Designing a minibinder against a phage NinX family protein

The starting design is a 65-residue helical minibinder that lays its first two helices against the target, a phage NinX family protein from Burkholderiales, while its third helix touches the edge of the site.

Target: MKVAELSDMALDYWVCRALLAQFEGQQLTLEVMEQIKHLIGALPFRPSTDWAQGGPIIGRENIGFAQMAFRGSPGGWTAYVNARGTVIGLDGDFNADGPTQLIAAMRAYVTSKFGDEVGDVSRPETD

Starting design: MEELKKFIKEDIKDYDPEHAEMLLNALLELVKSNFKKTDDKSEKENNKELIEFIEELLKEVEKQQ

Structure prediction before any mutation:
């Protein structure tokens, strides 16, 4: 699945996976589990729609964003991981687009950990 | 190990089923990755036990829906 197509629970899941990437190679101990809970914070985990959850990720990853409003459209944002200014605008190591700052930022964060494509999450039928 | 299992089991009781499933799947992938990366026999056995535990919890969460 393309990261550019992730939204809602699917995007939030891959953000969760991205947060946990720092624990790869570590045994899942009670201490590590407590650290994971601290990172995820409040329930339900919705960083792509809740600024209180997405904001800390934006800060830690130095995510910048620019509105694609050259045409007067209210909709589009591009987000950049490790954002930096250039002569012609904003840039970064990884980027993604979205209809909101949070969605663009979370997609960029997921891209920074997993690239432009991720595996589908095989789930039983959801209600 | 038993304290860890208890912590996870108690923690997911506060989630709705969809968010419990999301967290458990993320943890499962982490433990599977650790299982593949370690050559230590004891660590592999611990990770296998956790994988089985998390998979069982996922089945229980799915039954609530």
């Amino acid at each position: 699945m393309k990261v550019a197509e992730l939204s809602d629970m699917a995007l939030d899941y891959w953000v969760c996976r991205a947060l946990l990437a720092q624990f790869e190679g570590q045994q899942l101990t009670l201490e590590v589990m407590e650290q994971i809970k601290h990172l995820i914070g409040a329930l339900p985990f919705r960083p792509s729609t809740d600024w209180a959850q997405g904001g800390p990720i934006i800060g830690r990853e130095n995510i910048g964003f620019a509105q694609m409003a050259f045409r007067g459209s209210p909709g589009g944002w591009t987000a950049y991981v490790n954002a930096r200014g250039t002569v012609i605008g904003l840039d970064g190591d990884f980027n993604a687009d979205g209809p909101t700052q949070l969605i663009a930022a979370m997609r960029a964060y997921v891209t920074s950990k997993f690239g432009d494509e991720v595996g589908d999450v095989s789930r039983p039928e959801t209600d | 190990m038993e304290e860890l299992k208890k912590f996870i089991k108690e923690d997911i009781k506060d989630y709705d089923p969809e968010h419990a499933e999301m967290l458990l799947n993320a943890l499962l992938e982490l433990v599977k990755s650790n299982f593949k990366k370690t050559d230590d026999k004891s660590e592999k056995e611990n990770n296998k036990e956790l994988i089985e535990f998390i998979e069982e919890l996922l089945k229980e969460v799915e039954k609530q829906q």

In the binder's first helix, Leu4, Phe7 and Ile8 gather around target Met33, and Asp11 forms a salt bridge with target Lys37. The second helix stretches from target Met9 and Phe45 to the target loop spanning Glu24 to Thr29. All structures here are predicted, and each effect comes from comparing computed interfaces rather than from measurement. Mutations always refer to the binder, and each mutant is compared with the working design, the best one so far.

What does Glu43 to His do? Predicted binding is unchanged. Both side chains rest against target Gln27 from the third helix, so the negative charge seems unnecessary. Glu43 stays.

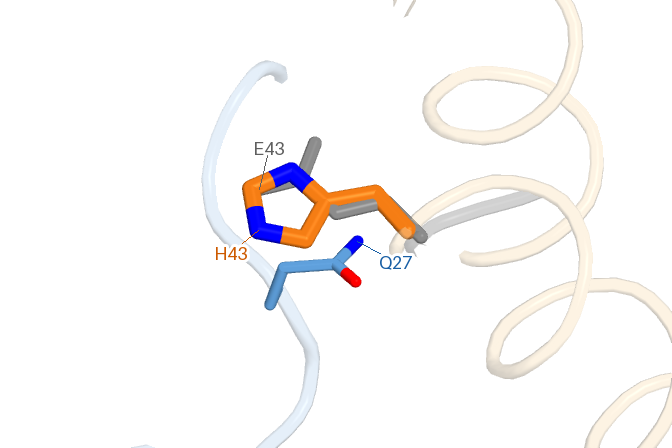
Glu43 to His beside target Gln27, with the old side chain gray, the new one orange and target residues blue. Only one of the repeated predictions is pictured each time, with dashes for its possible hydrogen bonds; the description keeps to bonds found in a majority of the models.

What happens with Glu3 to Asp plus Asp11 to Tyr? The pair is predicted to strengthen binding, and both mutations enter the working design. Position 3 only grazes target Leu30 in either form. Tyr11 gives up the salt bridge but lies against target Met33, Lys37 and Leu43 and hydrogen-bonds to the backbone of Gly41. A ring that covers greasy side chains and has a polar tip is the likelier source of the gain, though neither mutation is tested alone.

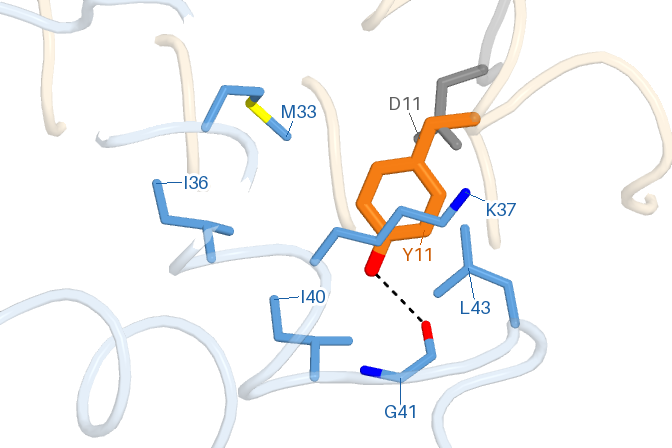
Asp11 to Tyr, with target Met33, Lys37, Gly41 and Leu43.

How does Leu27 to Asp fare? The calculation disfavors it. This second-helix position still touches target Met33, but now sets a charge against a nonpolar side chain, probably at a cost in lost water contacts. Binder Tyr11 also loses its hold on target Gly41 and Leu43. Leu27 is kept.

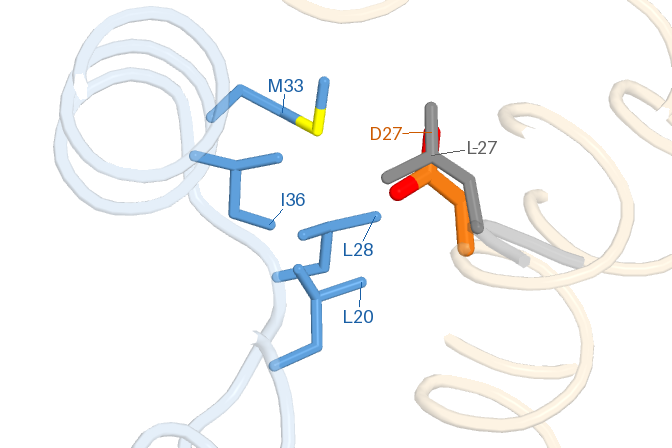
Leu27 to Asp among target Leu20, Leu28, Met33 and Ile36.

And Leu30 to Gln? The prediction is about the same. Binder Leu30 lies against target Phe23 and Glu24, whereas Gln hydrogen-bonds to the backbone of Leu20 and Phe23. Binder Asn34 meanwhile lets go of target Gly25, so gains and losses may cancel. Leu30 remains.

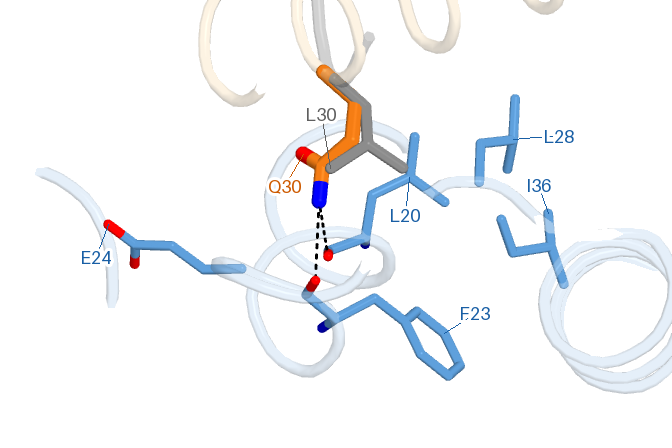
Leu30 to Gln, with target Leu20, Phe23 and Glu24.

What follows from Phe7 to Tyr with Ala26 to Lys? Predicted binding is greatly reduced, and neither is adopted. Tyr7 keeps the Phe contacts with target Leu30, Met33, Glu34 and Lys37. Lys26, however, brings a positive charge close to target Arg17, where Ala fitted before. Repulsion is a plausible cause, although the added hydroxyl at position 7 could contribute.

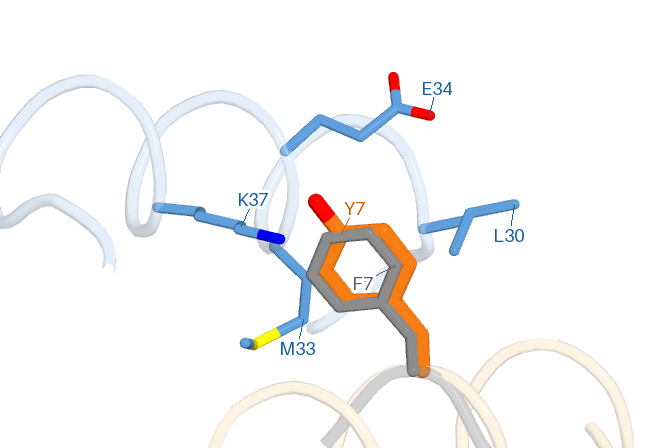
Phe7 to Tyr, with target Leu30, Met33, Glu34 and Lys37.

What about Ala26 to Gly and Glu43 to Ala? The calculation sees little difference. Gly26 only brushes target Tyr13, Arg17 and Leu20, and Ala43 scarcely reaches Gln27. Neither original contact appears essential, though new ones from binder Tyr11 and Tyr15 around target Gly41 may compensate. The working design stands.

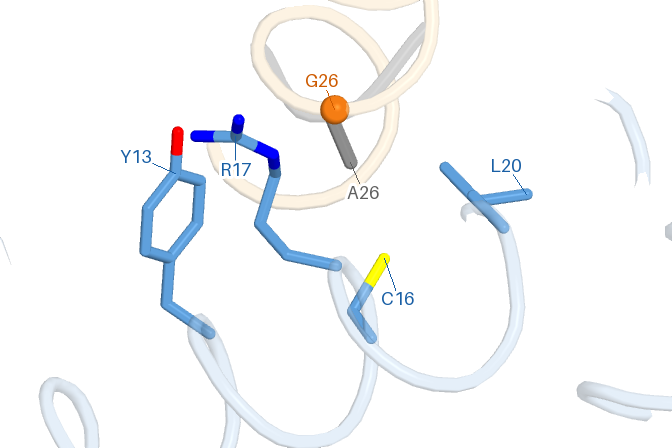
Ala26 to Gly near target Tyr13, Arg17 and Leu20.

How do Leu23 to Lys and Glu43 to Lys affect the design? Together they are predicted to impair binding and are dropped. In the second helix, Lys23 leaves target Leu43 for Ile40 and Phe45, hydrogen-bonding to the Ile40 backbone, while binder Tyr11 loses Gly41 and Leu43. Lys43 still touches target Gln27. A charge in the hydrophobic patch is the stronger suspect, but the two effects are not separated.

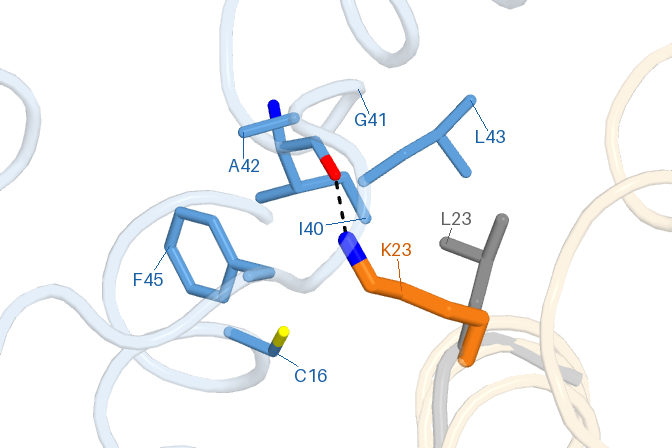
Leu23 to Lys, with target Ile40, Leu43 and Phe45.

What comes of Ile8 to Trp plus Asn34 to Glu? The predicted effect is strongly negative, so both are discarded. Trp8 reaches target Ile36 as well as Met33, but binder Leu4 loses target Leu28 and Thr29, and Tyr11 loses Met33, which suggests crowding. Glu34 keeps the backbone hydrogen bond to target Gly25, loses the one to Gln26, and sits against the like-charged Glu24. Either mutation could be responsible.

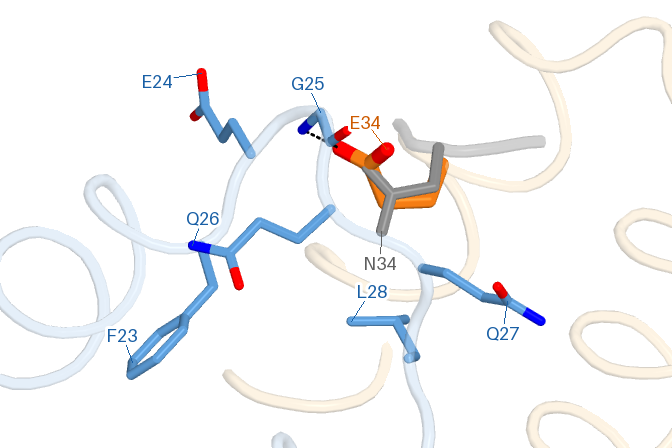
Asn34 to Glu beside target Glu24, Gly25, Gln26 and Leu28.

Does Asn25 to Ile make a difference? Predicted binding holds steady. Asn in this second-helix position hardly meets target Tyr13, while Ile settles against Tyr13 and Val121. The extra nonpolar contact brings no clear benefit, perhaps because it is peripheral, and Asn25 stays.

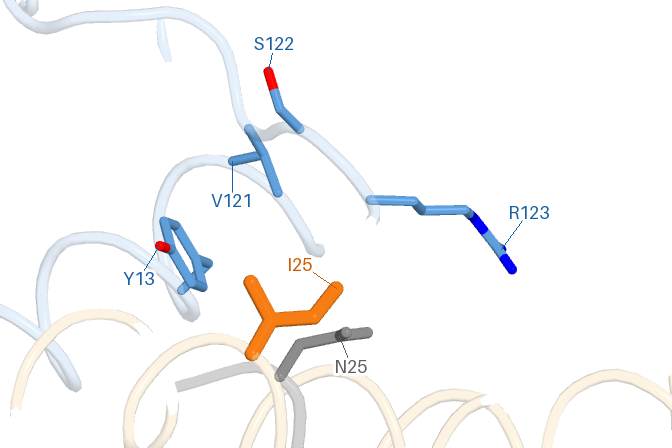
Asn25 to Ile, with target Tyr13 and Val121.

What is the effect of Tyr15 to Leu with His19 to Trp? The calculation favors neither version. Leu15, in the loop after the first helix, preserves the contact with target Leu43. Trp19 adds target Asp12 and Arg46 to the Met9, Pro44 and Phe45 that His touches, but binder Tyr11 loses its hydrogen bond to target Gly41. The pair is not carried forward.

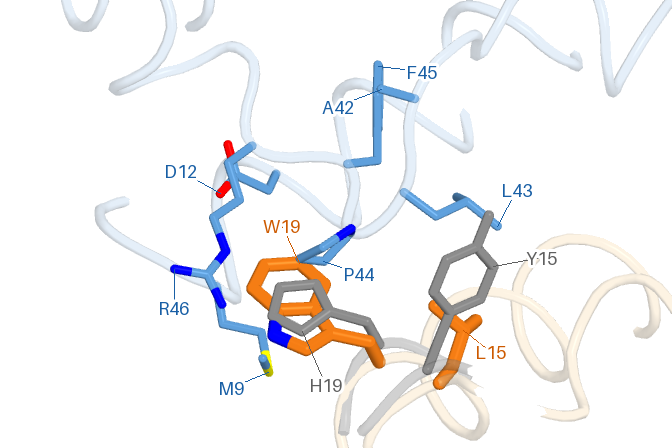
His19 to Trp and Tyr15 to Leu, with target Met9, Asp12, Leu43, Pro44, Phe45 and Arg46.

What does Glu43 to His do now that Asp3 and Tyr11 are present? Once again, predicted binding is unchanged. His simply takes over the contact with target Gln27, and Glu43 is retained.

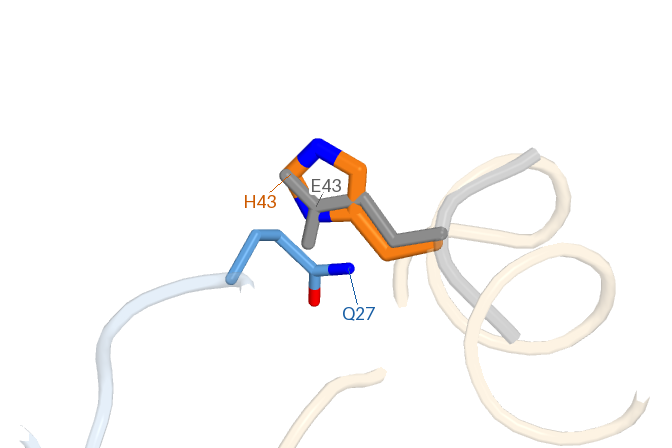
Glu43 to His next to target Gln27.

How about Asn34 to Thr? The predicted effect is neutral. Thr reproduces the hydrogen bonds to the backbone of target Gly25 and Gln26, suggesting that either small, uncharged polar residue suits this loop. Asn34 stays.

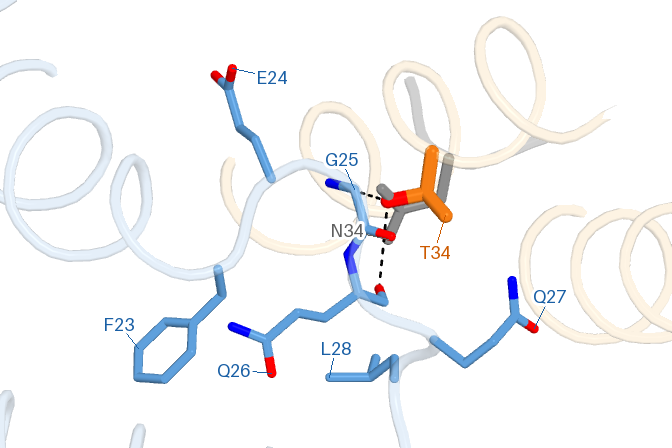
Asn34 to Thr beside target Gly25 and Gln26.

Where do Leu4 to Tyr and Leu30 to Glu lead? They are strongly disfavored by the calculation and are left behind. Tyr4 touches target Thr29 and Leu30 but gives up Leu28 and Met33. Glu30 trades the Leu contacts with target Phe23 and Glu24 for a hydrogen bond to the Glu24 backbone. Since neutral Gln is tolerated here, a negative charge near that acidic residue may be part of the cost.

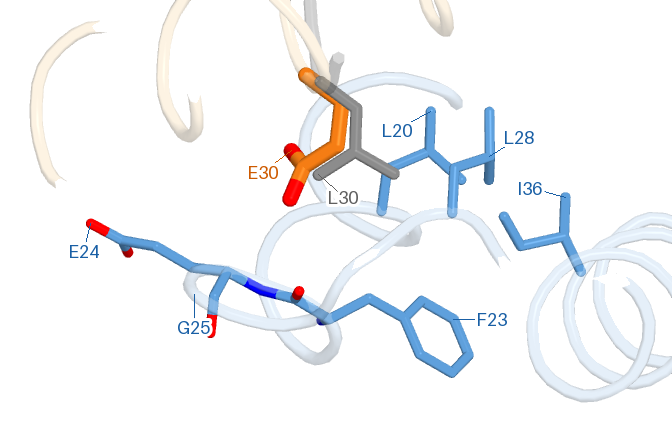
Leu30 to Glu, with target Phe23 and Glu24.

What does Tyr15 to Thr bring? Predicted binding is improved, and Thr15 joins the working design. Both residues touch target Leu43, so the contacts do not explain the gain. A compact side chain may simply sit more comfortably in this binder loop.

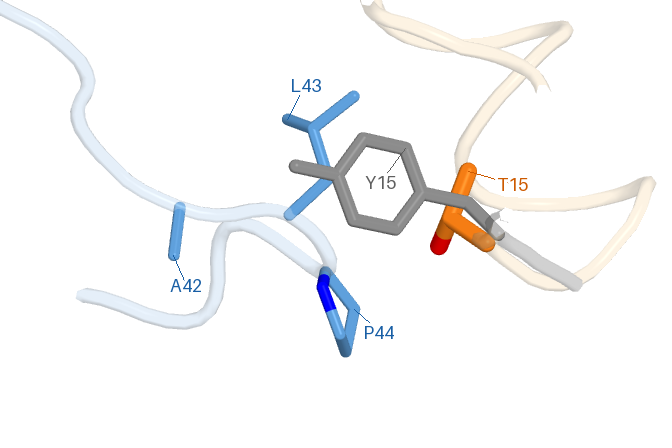
Tyr15 to Thr near target Ala42, Leu43 and Pro44.

How does Leu4 to Val compare? The calculation rates it about level. Val keeps target Thr29 and picks up Leu30 while losing Leu28 and Met33, and binder Tyr11 also slips off Met33. A smaller aliphatic residue appears acceptable, but Leu4 remains.

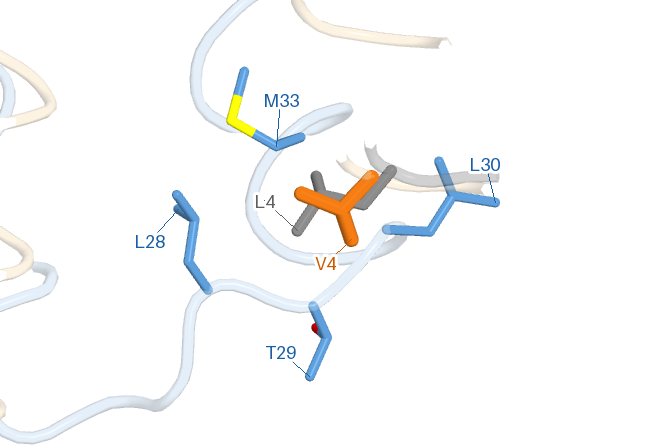
Leu4 to Val, with target Leu28, Thr29, Leu30 and Met33.

And Leu4 to Tyr on its own? It is predicted to weaken binding and is not kept. Tyr touches target Leu28, Thr29 and Leu30, and both it and binder Tyr11 lose Met33. Val loses those Met33 contacts without penalty, so the ring's bulk or polar tip is a likelier cause. Tyr4 may therefore account for part of the larger drop seen with Glu30.

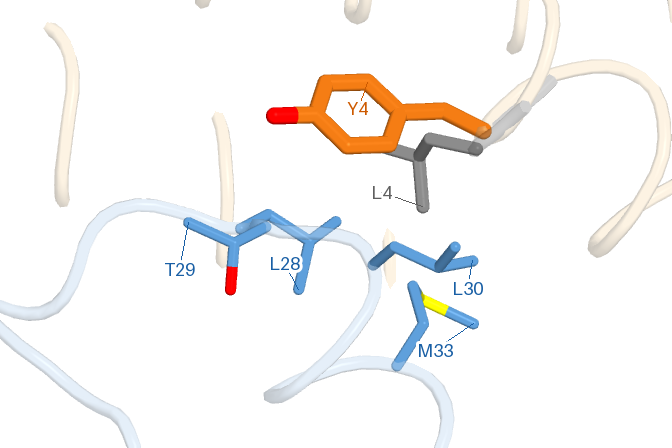
Leu4 to Tyr, with target Leu28, Thr29, Leu30 and Met33.

The best design overall carries Glu3 to Asp, Asp11 to Tyr and Tyr15 to Thr. Its interface is confidently modelled, and it is predicted to bind much better than the starting design.

Final design: MEDLKKFIKEYIKDTDPEHAEMLLNALLELVKSNFKKTDDKSEKENNKELIEFIEELLKEVEKQQ

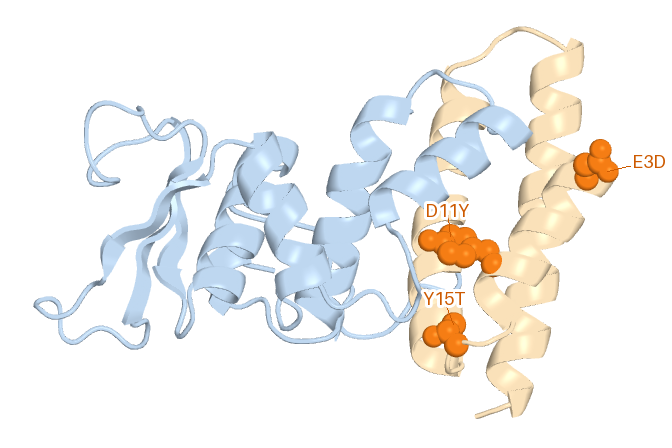
The final complex, with the target pale blue, the binder pale orange and side chains that differ from the start as orange spheres.

For this target, the predictions favor a hydrophobic cluster around its Met33, built from binder Leu or Val at position 4, Phe7, Ile8 and Leu27. They favor Tyr11, tested alongside Asp3, reaching toward target Gly41 and Leu43, and Thr over Tyr at position 15. Binder His19 and Met22 cover the region around target Met9. At the target's Glu24 loop, Leu or Gln serves at position 30 and Asn or Thr at 34, while binder Lys37 supplies a salt bridge. Position 26 can stay small, and positions 25 and 43 tolerate change.

The calculations argue against Tyr at position 4 and Asp at 27. Paired mutations also suggest, less certainly, avoiding Trp at 8, Lys at 23, a positive charge facing target Arg17, and negative charges beside target Glu24.